# Designing a minibinder against a RelE/ParE-family toxin, one swap at a time

The residue to notice on this target is a tyrosine on a helix, with leucines and acidic side chains for neighbours and a lysine-rich helix also within the binder's reach. The target is a bacterial toxin of the RelE/ParE family, from a type II toxin-antitoxin system, in which a partner antitoxin normally keeps the toxin in check.

Target sequence: MRIFKNKAFSKWAAKEGLDDDTLRAAVDEMGRGLIDADLGGYVMKKRVAIGGRGKSGGLRTLLAYKVGNKAFFVYGFAKNARANIKDDELKALKYLAAELLGYSDKALTQAVKNGALIEVENDG

Starting binder, 68 residues: EDDEKLTFVEQIALSKADLLKSKYSEELKNNPEKIEFMAKKLLEFFKKQSKSIKNKGPLNERFKKILQ

Backbone model:
């Protein structure tokens, strides 16, 4: 399983204190069908908890594209910052997903090298 | 700071620009005409798809900076 973040998500995750261990656990759960919503076009909604927070204040909603042995984290928000994704927003996500679907493993490695994507290291 | 004022769709458009820079890096290198052309195409594409594009001038400049 190869796991990627785009630049915007990586910056947001750092600000929120969302570490790569949490992302790896989320991808494992998504592979087992444990997701909050399937939005179509391989776009998935997954909630995760950030430790040390109060009851509802520690929840973050992650938008990820997962297909085959690859996952891409592309956007995230706090529960109280957004209720839903608008139609034009979902359309934009699906266009980005289609772009990434067309990338070979070599092209993904090049994108990481160029700084367009950040790869999350696997444990083990 | 400036990323926080961009709409969701505008942020996705910047992510698309990052990927295009990576893919077409050699074609864009030292080629301001191709950089400007690609930035224009990105802006036109997302403007047609969404009314959420509110920061057209700043977004176009961000595209050109990324593709540079």

That tyrosine is Tyr95. In the starting design, binder Phe45 and Gln49 cover it. Binder helix 1 supplies most of the rest: Phe8, Val9 and Ile12 meet a greasy patch around target Ala92 and Leu93, while Asp18 pairs with target Lys7 and Lys16 with target Glu99. Near the binder's start, Glu4 pairs with target Lys15.

All the structures and binding effects discussed here are computed, and nothing has been confirmed at the bench.

Each candidate is built on the incumbent, the best design so far.

## 1. Phe8 to Leu

Binder Phe8, on helix 1, rests against target Leu63, Tyr75, Glu89 and Leu93. The swap keeps it greasy but removes the ring.

Predicted affinity holds level, and the incumbent stays. Leu8 still reaches target Tyr75 and Glu89 but loses both leucines. Presumably a smaller greasy side chain covers enough of the patch.

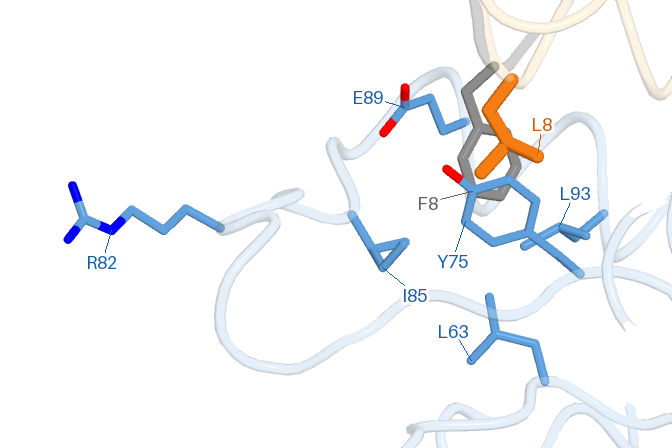
Phe8 to Leu, with the old side chain gray, the new one orange, and target residues including Leu63, Tyr75, Glu89 and Leu93 blue. Throughout, dashed lines are the polar contacts of just the one model drawn; the text counts only contacts that most of the models share.

## 2. Lys16 to Gln, Ser22 to Lys, Phe45 to Leu

Three swaps arrive together. Lys16 forms a salt bridge with target Glu99, Ser22 hydrogen-bonds target Asn114, and Phe45 lies on target Tyr95.

This candidate is predicted to bind far worse, so the incumbent stays. The model no longer places the binder with any confidence, leaving no new contacts to read. Losing the charge opposite Glu99 may contribute, but the three effects can't be separated.

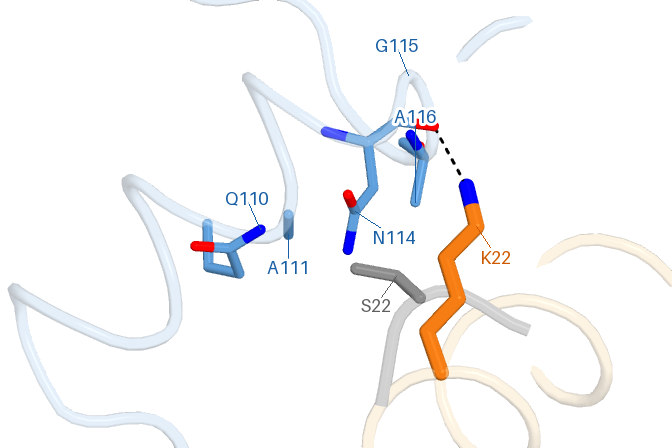
Ser22 to Lys, drawn with target Gln110, Ala111, Asn114, Gly115 and Ala116.

## 3. Phe8 to Met, Phe45 to Tyr, Ser50 to Val

Phe8 and Phe45 have the contacts described above. Ser50, in a loop, hydrogen-bonds target Asp88.

The modelled interaction is neither stronger nor weaker, and the incumbent is kept. Met8 touches target Tyr75, Arg82 and Glu89, and Tyr45 stays on Tyr95. Val50 still touches Asp88 without the hydrogen bond. Tyr45 probably works because it keeps an aromatic ring there.

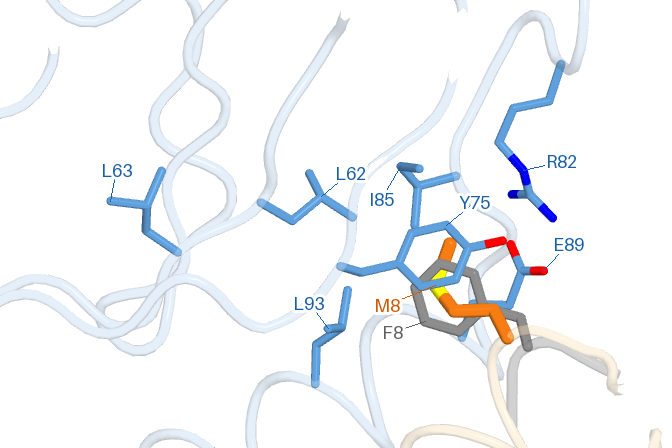
Phe8 to Met, drawn with target residues including Leu63, Tyr75, Arg82, Glu89 and Leu93.

## 4. Asp18 to Asn, Leu19 to Ala, Ser22 to Asp

All three lie on helix 1. Asp18 pairs with target Lys7 and touches Ala116. Leu19 sits among target Leu100, Tyr103 and Leu117, and Ser22 bonds to Asn114.

Predicted affinity falls, and the incumbent stays. Asn18 is left with only a faint touch on target Tyr103, Ala19 meets Glu99 instead of the greasy trio, and Asp22 turns to Tyr103. Alanine is probably too small to replace leucine's contacts, though the blame can't be divided.

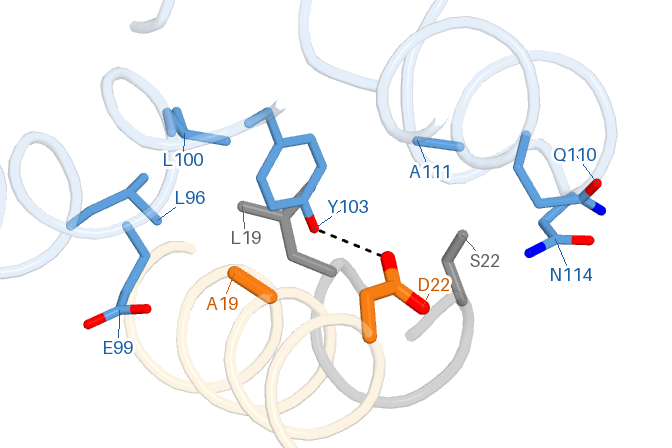
Leu19 to Ala and Ser22 to Asp, drawn with target residues including Glu99, Leu100, Tyr103 and Asn114.

## 5. Ser22 to Tyr, Phe46 to Leu

Ser22 is bonded to target Asn114. Phe46, on helix 2, only grazes target Ala92.

This one is predicted to bind far worse, and neither swap is carried forward. Tyr22 lies against target Ala111 and Asn114 with no hydrogen bond, and Leu46 loses its slight contact. Bulk where a small serine sat may be the problem, but Phe46 to Leu could matter too.

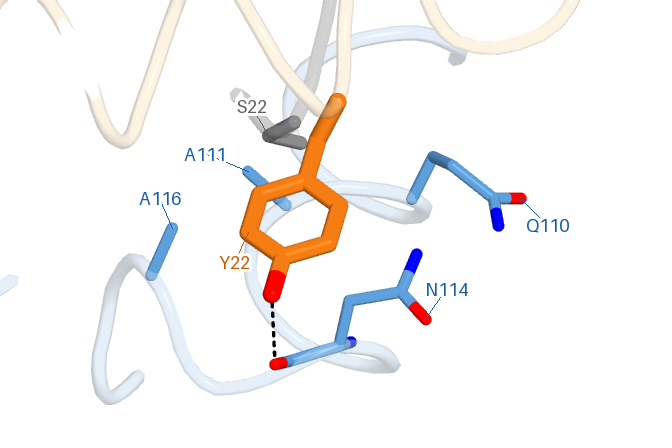
Ser22 to Tyr, drawn with target Gln110, Ala111, Asn114 and Ala116.

## 6. Phe8 to Thr, Ile12 to Leu, Phe45 to Trp

Phe8 and Phe45 are familiar by now. Ile12 lies against target Ala92, Leu93 and Leu96.

Predicted affinity barely moves, so the incumbent remains. Thr8 hydrogen-bonds target Tyr75, Arg82 and Glu89. Leu12 keeps Ala92 and Leu93, and Trp45 covers Ala92 as well as Tyr95. The polar neighbours of position 8 plausibly let threonine trade greasy contact for hydrogen bonds.

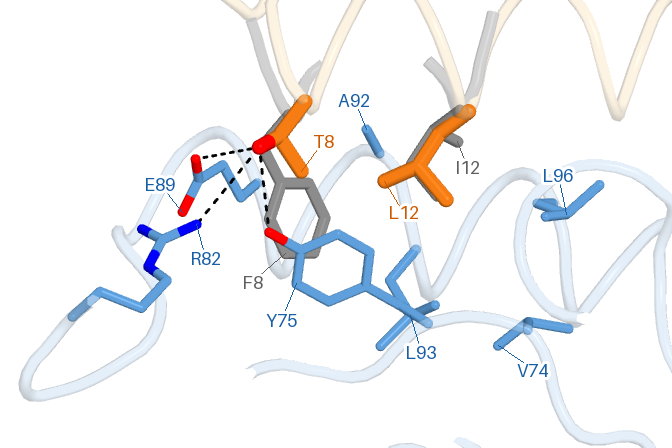
Phe8 to Thr and Ile12 to Leu, drawn with target residues including Tyr75, Arg82, Glu89, Ala92 and Leu93.

## 7. Lys23 to Asn

Lys23, on helix 1, makes only faint contact with target Glu99 and Tyr103.

There is no real change in predicted affinity, and the incumbent keeps its lysine. Asn23 gains a hydrogen bond to Tyr103. One polar contact at the rim is probably worth little, as is the lysine it replaces.

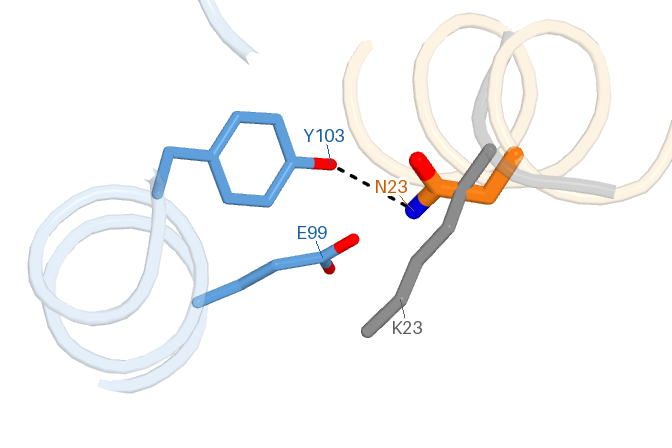
Lys23 to Asn, drawn with target Glu99 and Tyr103.

## 8. Glu4 to Asp, Phe8 to Ile, Ser15 to Thr

Glu4 pairs with target Lys15. Phe8 covers the Tyr75 patch, and Ser15 hydrogen-bonds target Asn6 while touching Leu96.

The modelled interaction comes out much the same, leaving the incumbent in place. Asp4 keeps the salt bridge, Ile8 touches Tyr75, Arg82, Glu89 and Leu93, and Thr15 keeps its hydrogen bond. These are conservative swaps, which likely explains the flat result.

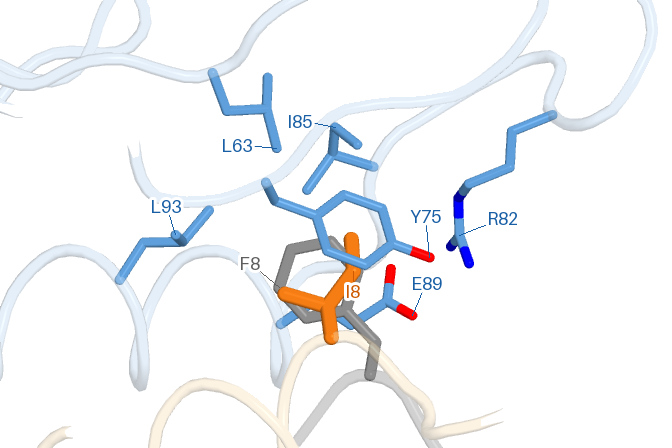
Phe8 to Ile, drawn with target residues including Leu63, Tyr75, Arg82, Glu89 and Leu93.

## 9. Asp3 to Tyr, Gln49 to Arg

Asp3, in the loop before helix 1, has no steady contact with the target. Gln49, on helix 2, hydrogen-bonds target Lys91 and Tyr95 and lies against Tyr95.

Predicted affinity rises, and both swaps enter the incumbent. Tyr3 now covers target Lys7, Ala8 and Lys11, while Arg49 stays on Tyr95 without the hydrogen bonds. The new aromatic contact is a likely contributor, but the pair was never split.

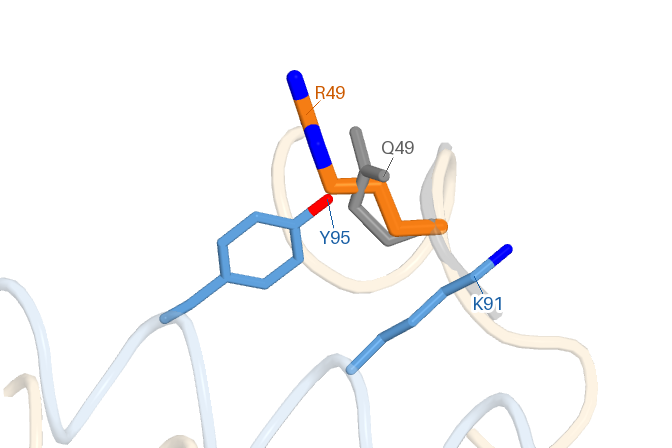
Gln49 to Arg, drawn with target Lys91 and Tyr95.

## 10. Phe8 to Leu

This is the first swap again, now beside Tyr3 and Arg49. Phe8 still touches target Leu63, Tyr75, Glu89 and Leu93.

This time the candidate is predicted to bind better, and Leu8 joins the incumbent. It keeps Tyr75, Glu89 and Leu93, losing only Leu63. Nearby, binder Gln11 picks up target Ala8 and Tyr75. The changed background may matter, but the contacts don't show how.

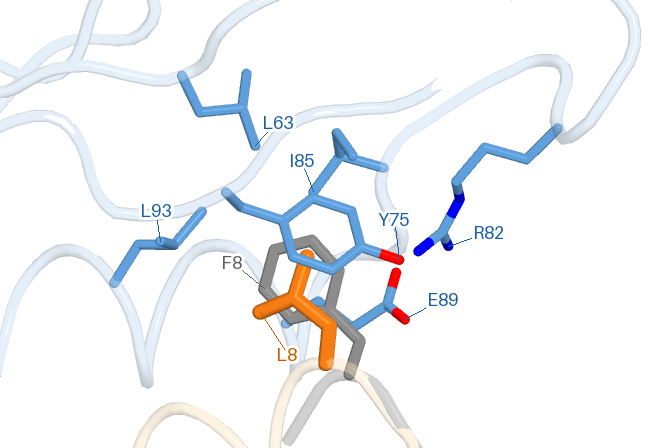
Phe8 to Leu in the newer background, drawn with target residues including Leu63, Tyr75, Glu89 and Leu93.

## 11. Leu8 to Val, Ile12 to Val, Leu20 to His

Leu8 and Ile12 both sit on the greasy patch. Leu20 barely reaches target Glu99.

The modelled interaction gets weaker, and the incumbent stands. Val8 keeps all of leucine's contacts, Val12 loses target Leu96, and His20 hydrogen-bonds Glu99. Shortening Ile12 may cost some greasy contact, though the swaps aren't separated.

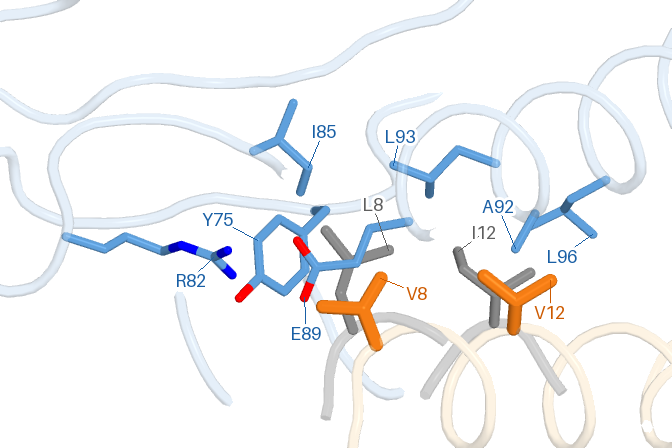
Leu8 to Val and Ile12 to Val, drawn with target residues including Tyr75, Glu89, Ala92, Leu93 and Leu96.

## 12. Asp18 to Thr

Asp18 pairs with target Lys7 and touches Ala116. Here it changes alone.

Predicted affinity falls, so the aspartate stays in the incumbent. Thr18 still touches Ala116 but loses Lys7 altogether. The likely reason is charge: threonine has none to offer a lysine.

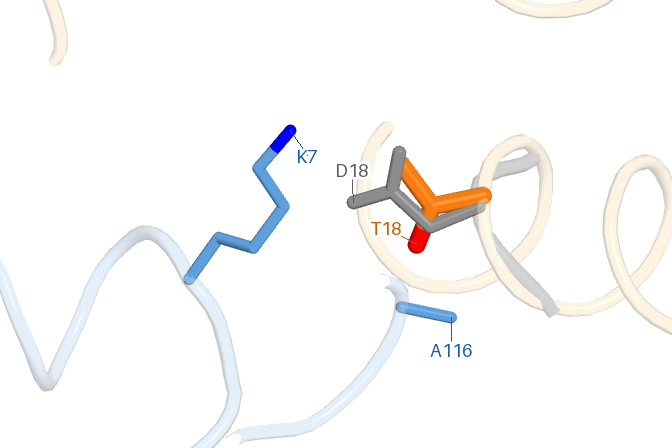
Asp18 to Thr, drawn with target Lys7 and Ala116.

## 13. Glu1 to Lys, Tyr3 to Asp, Leu19 to Asn

Glu1 hydrogen-bonds target Lys11 through its backbone. Tyr3 covers Lys7, Ala8 and Lys11, and Leu19 sits against Leu100, Tyr103 and Leu117.

This candidate is predicted to bind far worse, and the incumbent is unchanged. Lys1 and Asp3 barely reach Lys11, while Asn19 shifts to target Glu99 and Tyr103. Polar asparagine probably suits a greasy pocket poorly, but all three swaps cost contacts.

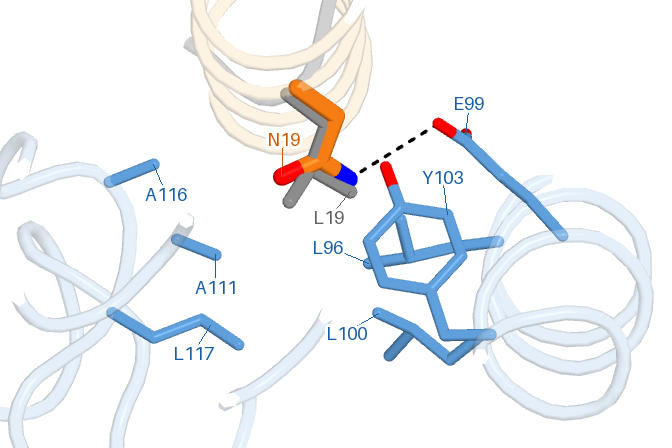
Leu19 to Asn, drawn with target residues including Glu99, Leu100, Tyr103 and Leu117.

## 14. Leu14 to Val, Asp18 to Glu, Ser22 to Ala

Leu14 has no steady target contact. Asp18 pairs with Lys7, and Ser22 hydrogen-bonds Asn114.

Predicted affinity stays flat, and the incumbent is retained. Glu18 still touches Lys7 and Ala116, although no salt bridge is modelled, and Ala22 touches Asn114 without the hydrogen bond. Keeping a negative charge near Lys7 may be why glutamate is tolerated.

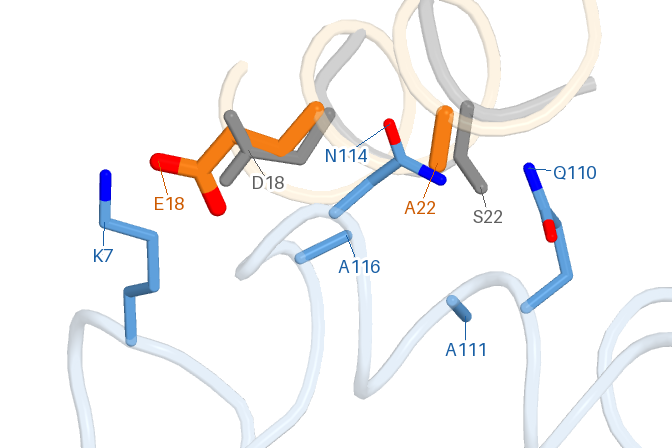
Ser22 to Ala and Asp18 to Glu, drawn with target residues including Lys7, Ala111, Asn114 and Ala116.

## 15. Glu4 to Asp, Leu6 to Phe, Asn60 to Phe

Glu4 pairs with target Lys15. Leu6, in the first loop, and Asn60, on helix 3, have no steady contact with the target.

The modelled interaction gets stronger, and all three swaps are carried forward. Asp4 keeps the salt bridge, and neither phenylalanine touches the target. The contacts therefore don't explain the gain, and it can't be assigned to one swap.

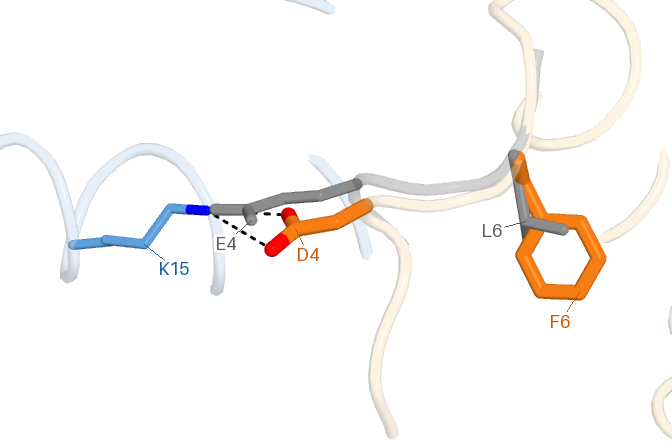
Glu4 to Asp and Leu6 to Phe, drawn with target Lys15.

## 16. Leu8 to Ile, Gln11 to Glu

Leu8 touches target Tyr75, Glu89 and Leu93. Gln11 rests on Ala8 and Tyr75.

Predicted affinity falls a long way, and the incumbent holds. Ile8 swaps Leu93 for Arg82, Glu11 barely touches its former partners, and Tyr3 loses both lysines. Isoleucine passed without harm in an earlier trio, so suspicion leans towards the charged Glu11, but nothing isolates it.

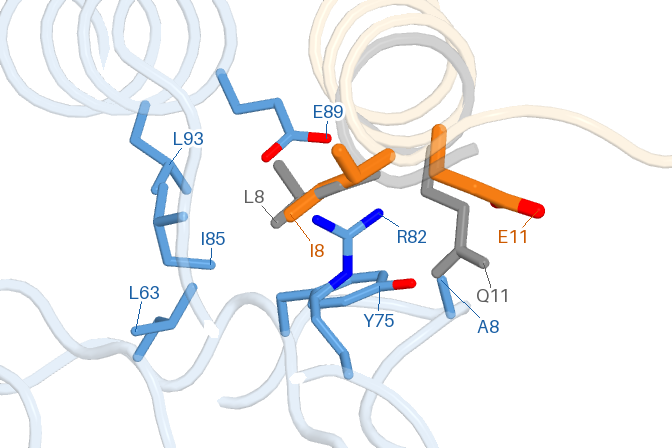
Leu8 to Ile and Gln11 to Glu, drawn with target residues including Ala8, Tyr75, Arg82, Glu89 and Leu93.

## 17. Ser50 to Asn

Ser50 hydrogen-bonds target Asp88 and lies against it. It changes alone here.

The candidate is predicted to bind worse, and serine remains in the incumbent. Asn50 keeps those contacts and adds a hydrogen bond to Asp88's backbone, so the contacts offer no explanation. Asparagine's larger size is one possibility.

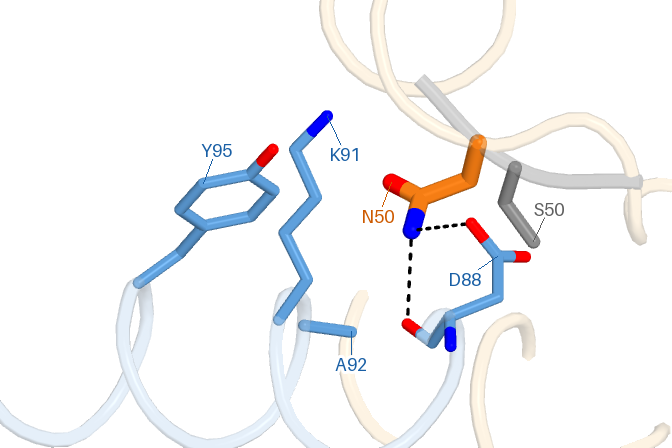
Ser50 to Asn, drawn with target Asp88, Lys91, Ala92 and Tyr95.

## 18. Asp4 to Tyr, Phe46 to Leu

Asp4 pairs with target Lys15, and Phe46 grazes Ala92.

Predicted affinity drops sharply, and neither swap is kept. Tyr4 spreads over target Lys11, Trp12 and Lys15 but cannot form the salt bridge, while Leu46 loses its slight contact. The missing negative charge probably hurts, with Phe46 to Leu as a second suspect.

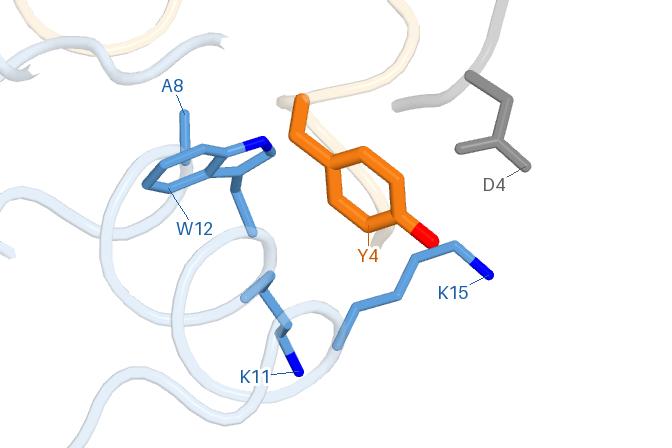
Asp4 to Tyr, with the old binder laid onto the new pose and target Ala8, Lys11, Trp12 and Lys15 drawn.

## The best design

The overall best is the incumbent from candidate 15. It carries Tyr3, Asp4, Phe6, Leu8, Arg49 and Phe60, and is predicted to bind far better than the starting design.

Final sequence: EDYDKFTLVEQIALSKADLLKSKYSEELKNNPEKIEFMAKKLLEFFKKRSKSIKNKGPLFERFKKILQ

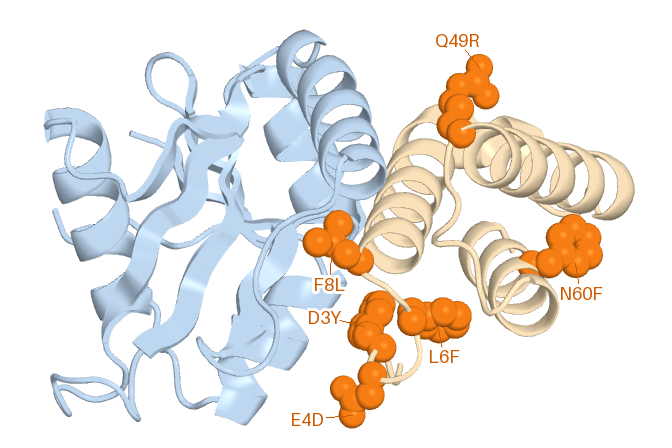
The whole final complex, target pale blue and binder pale orange, with side chains that differ from the start as orange spheres.

## What this target wants from a binder

The predictions favor acidic side chains facing the target's lysines. At position 18, opposite Lys7, losing the charge hurts even as a lone swap, while glutamate passes within a trio. At position 4, opposite Lys15, aspartate or glutamate serves, and tyrosine appears only in a poor pair. Tyrosine at position 3, over Lys7, Ala8 and Lys11, looks useful, though it arrived with Arg49.

Greasy contact matters along helix 1. Position 8 is forgiving, with leucine the best choice in the final background. Keep isoleucine at 12, where leucine is tolerated and valine is doubtful, and leucine at 19, where alanine and asparagine both came in losing groups. Position 45 accepts any aromatic ring over Tyr95; leucine there was tried only in a failed trio.

Keep position 22 small: serine or alanine, not lysine, aspartate or tyrosine, though every one of these was tested alongside other swaps. Serine at 50 is preferred to asparagine near Asp88. Treat Lys16, Gln11 and Phe46 with care, since changing each coincided with a large predicted loss, but never alone.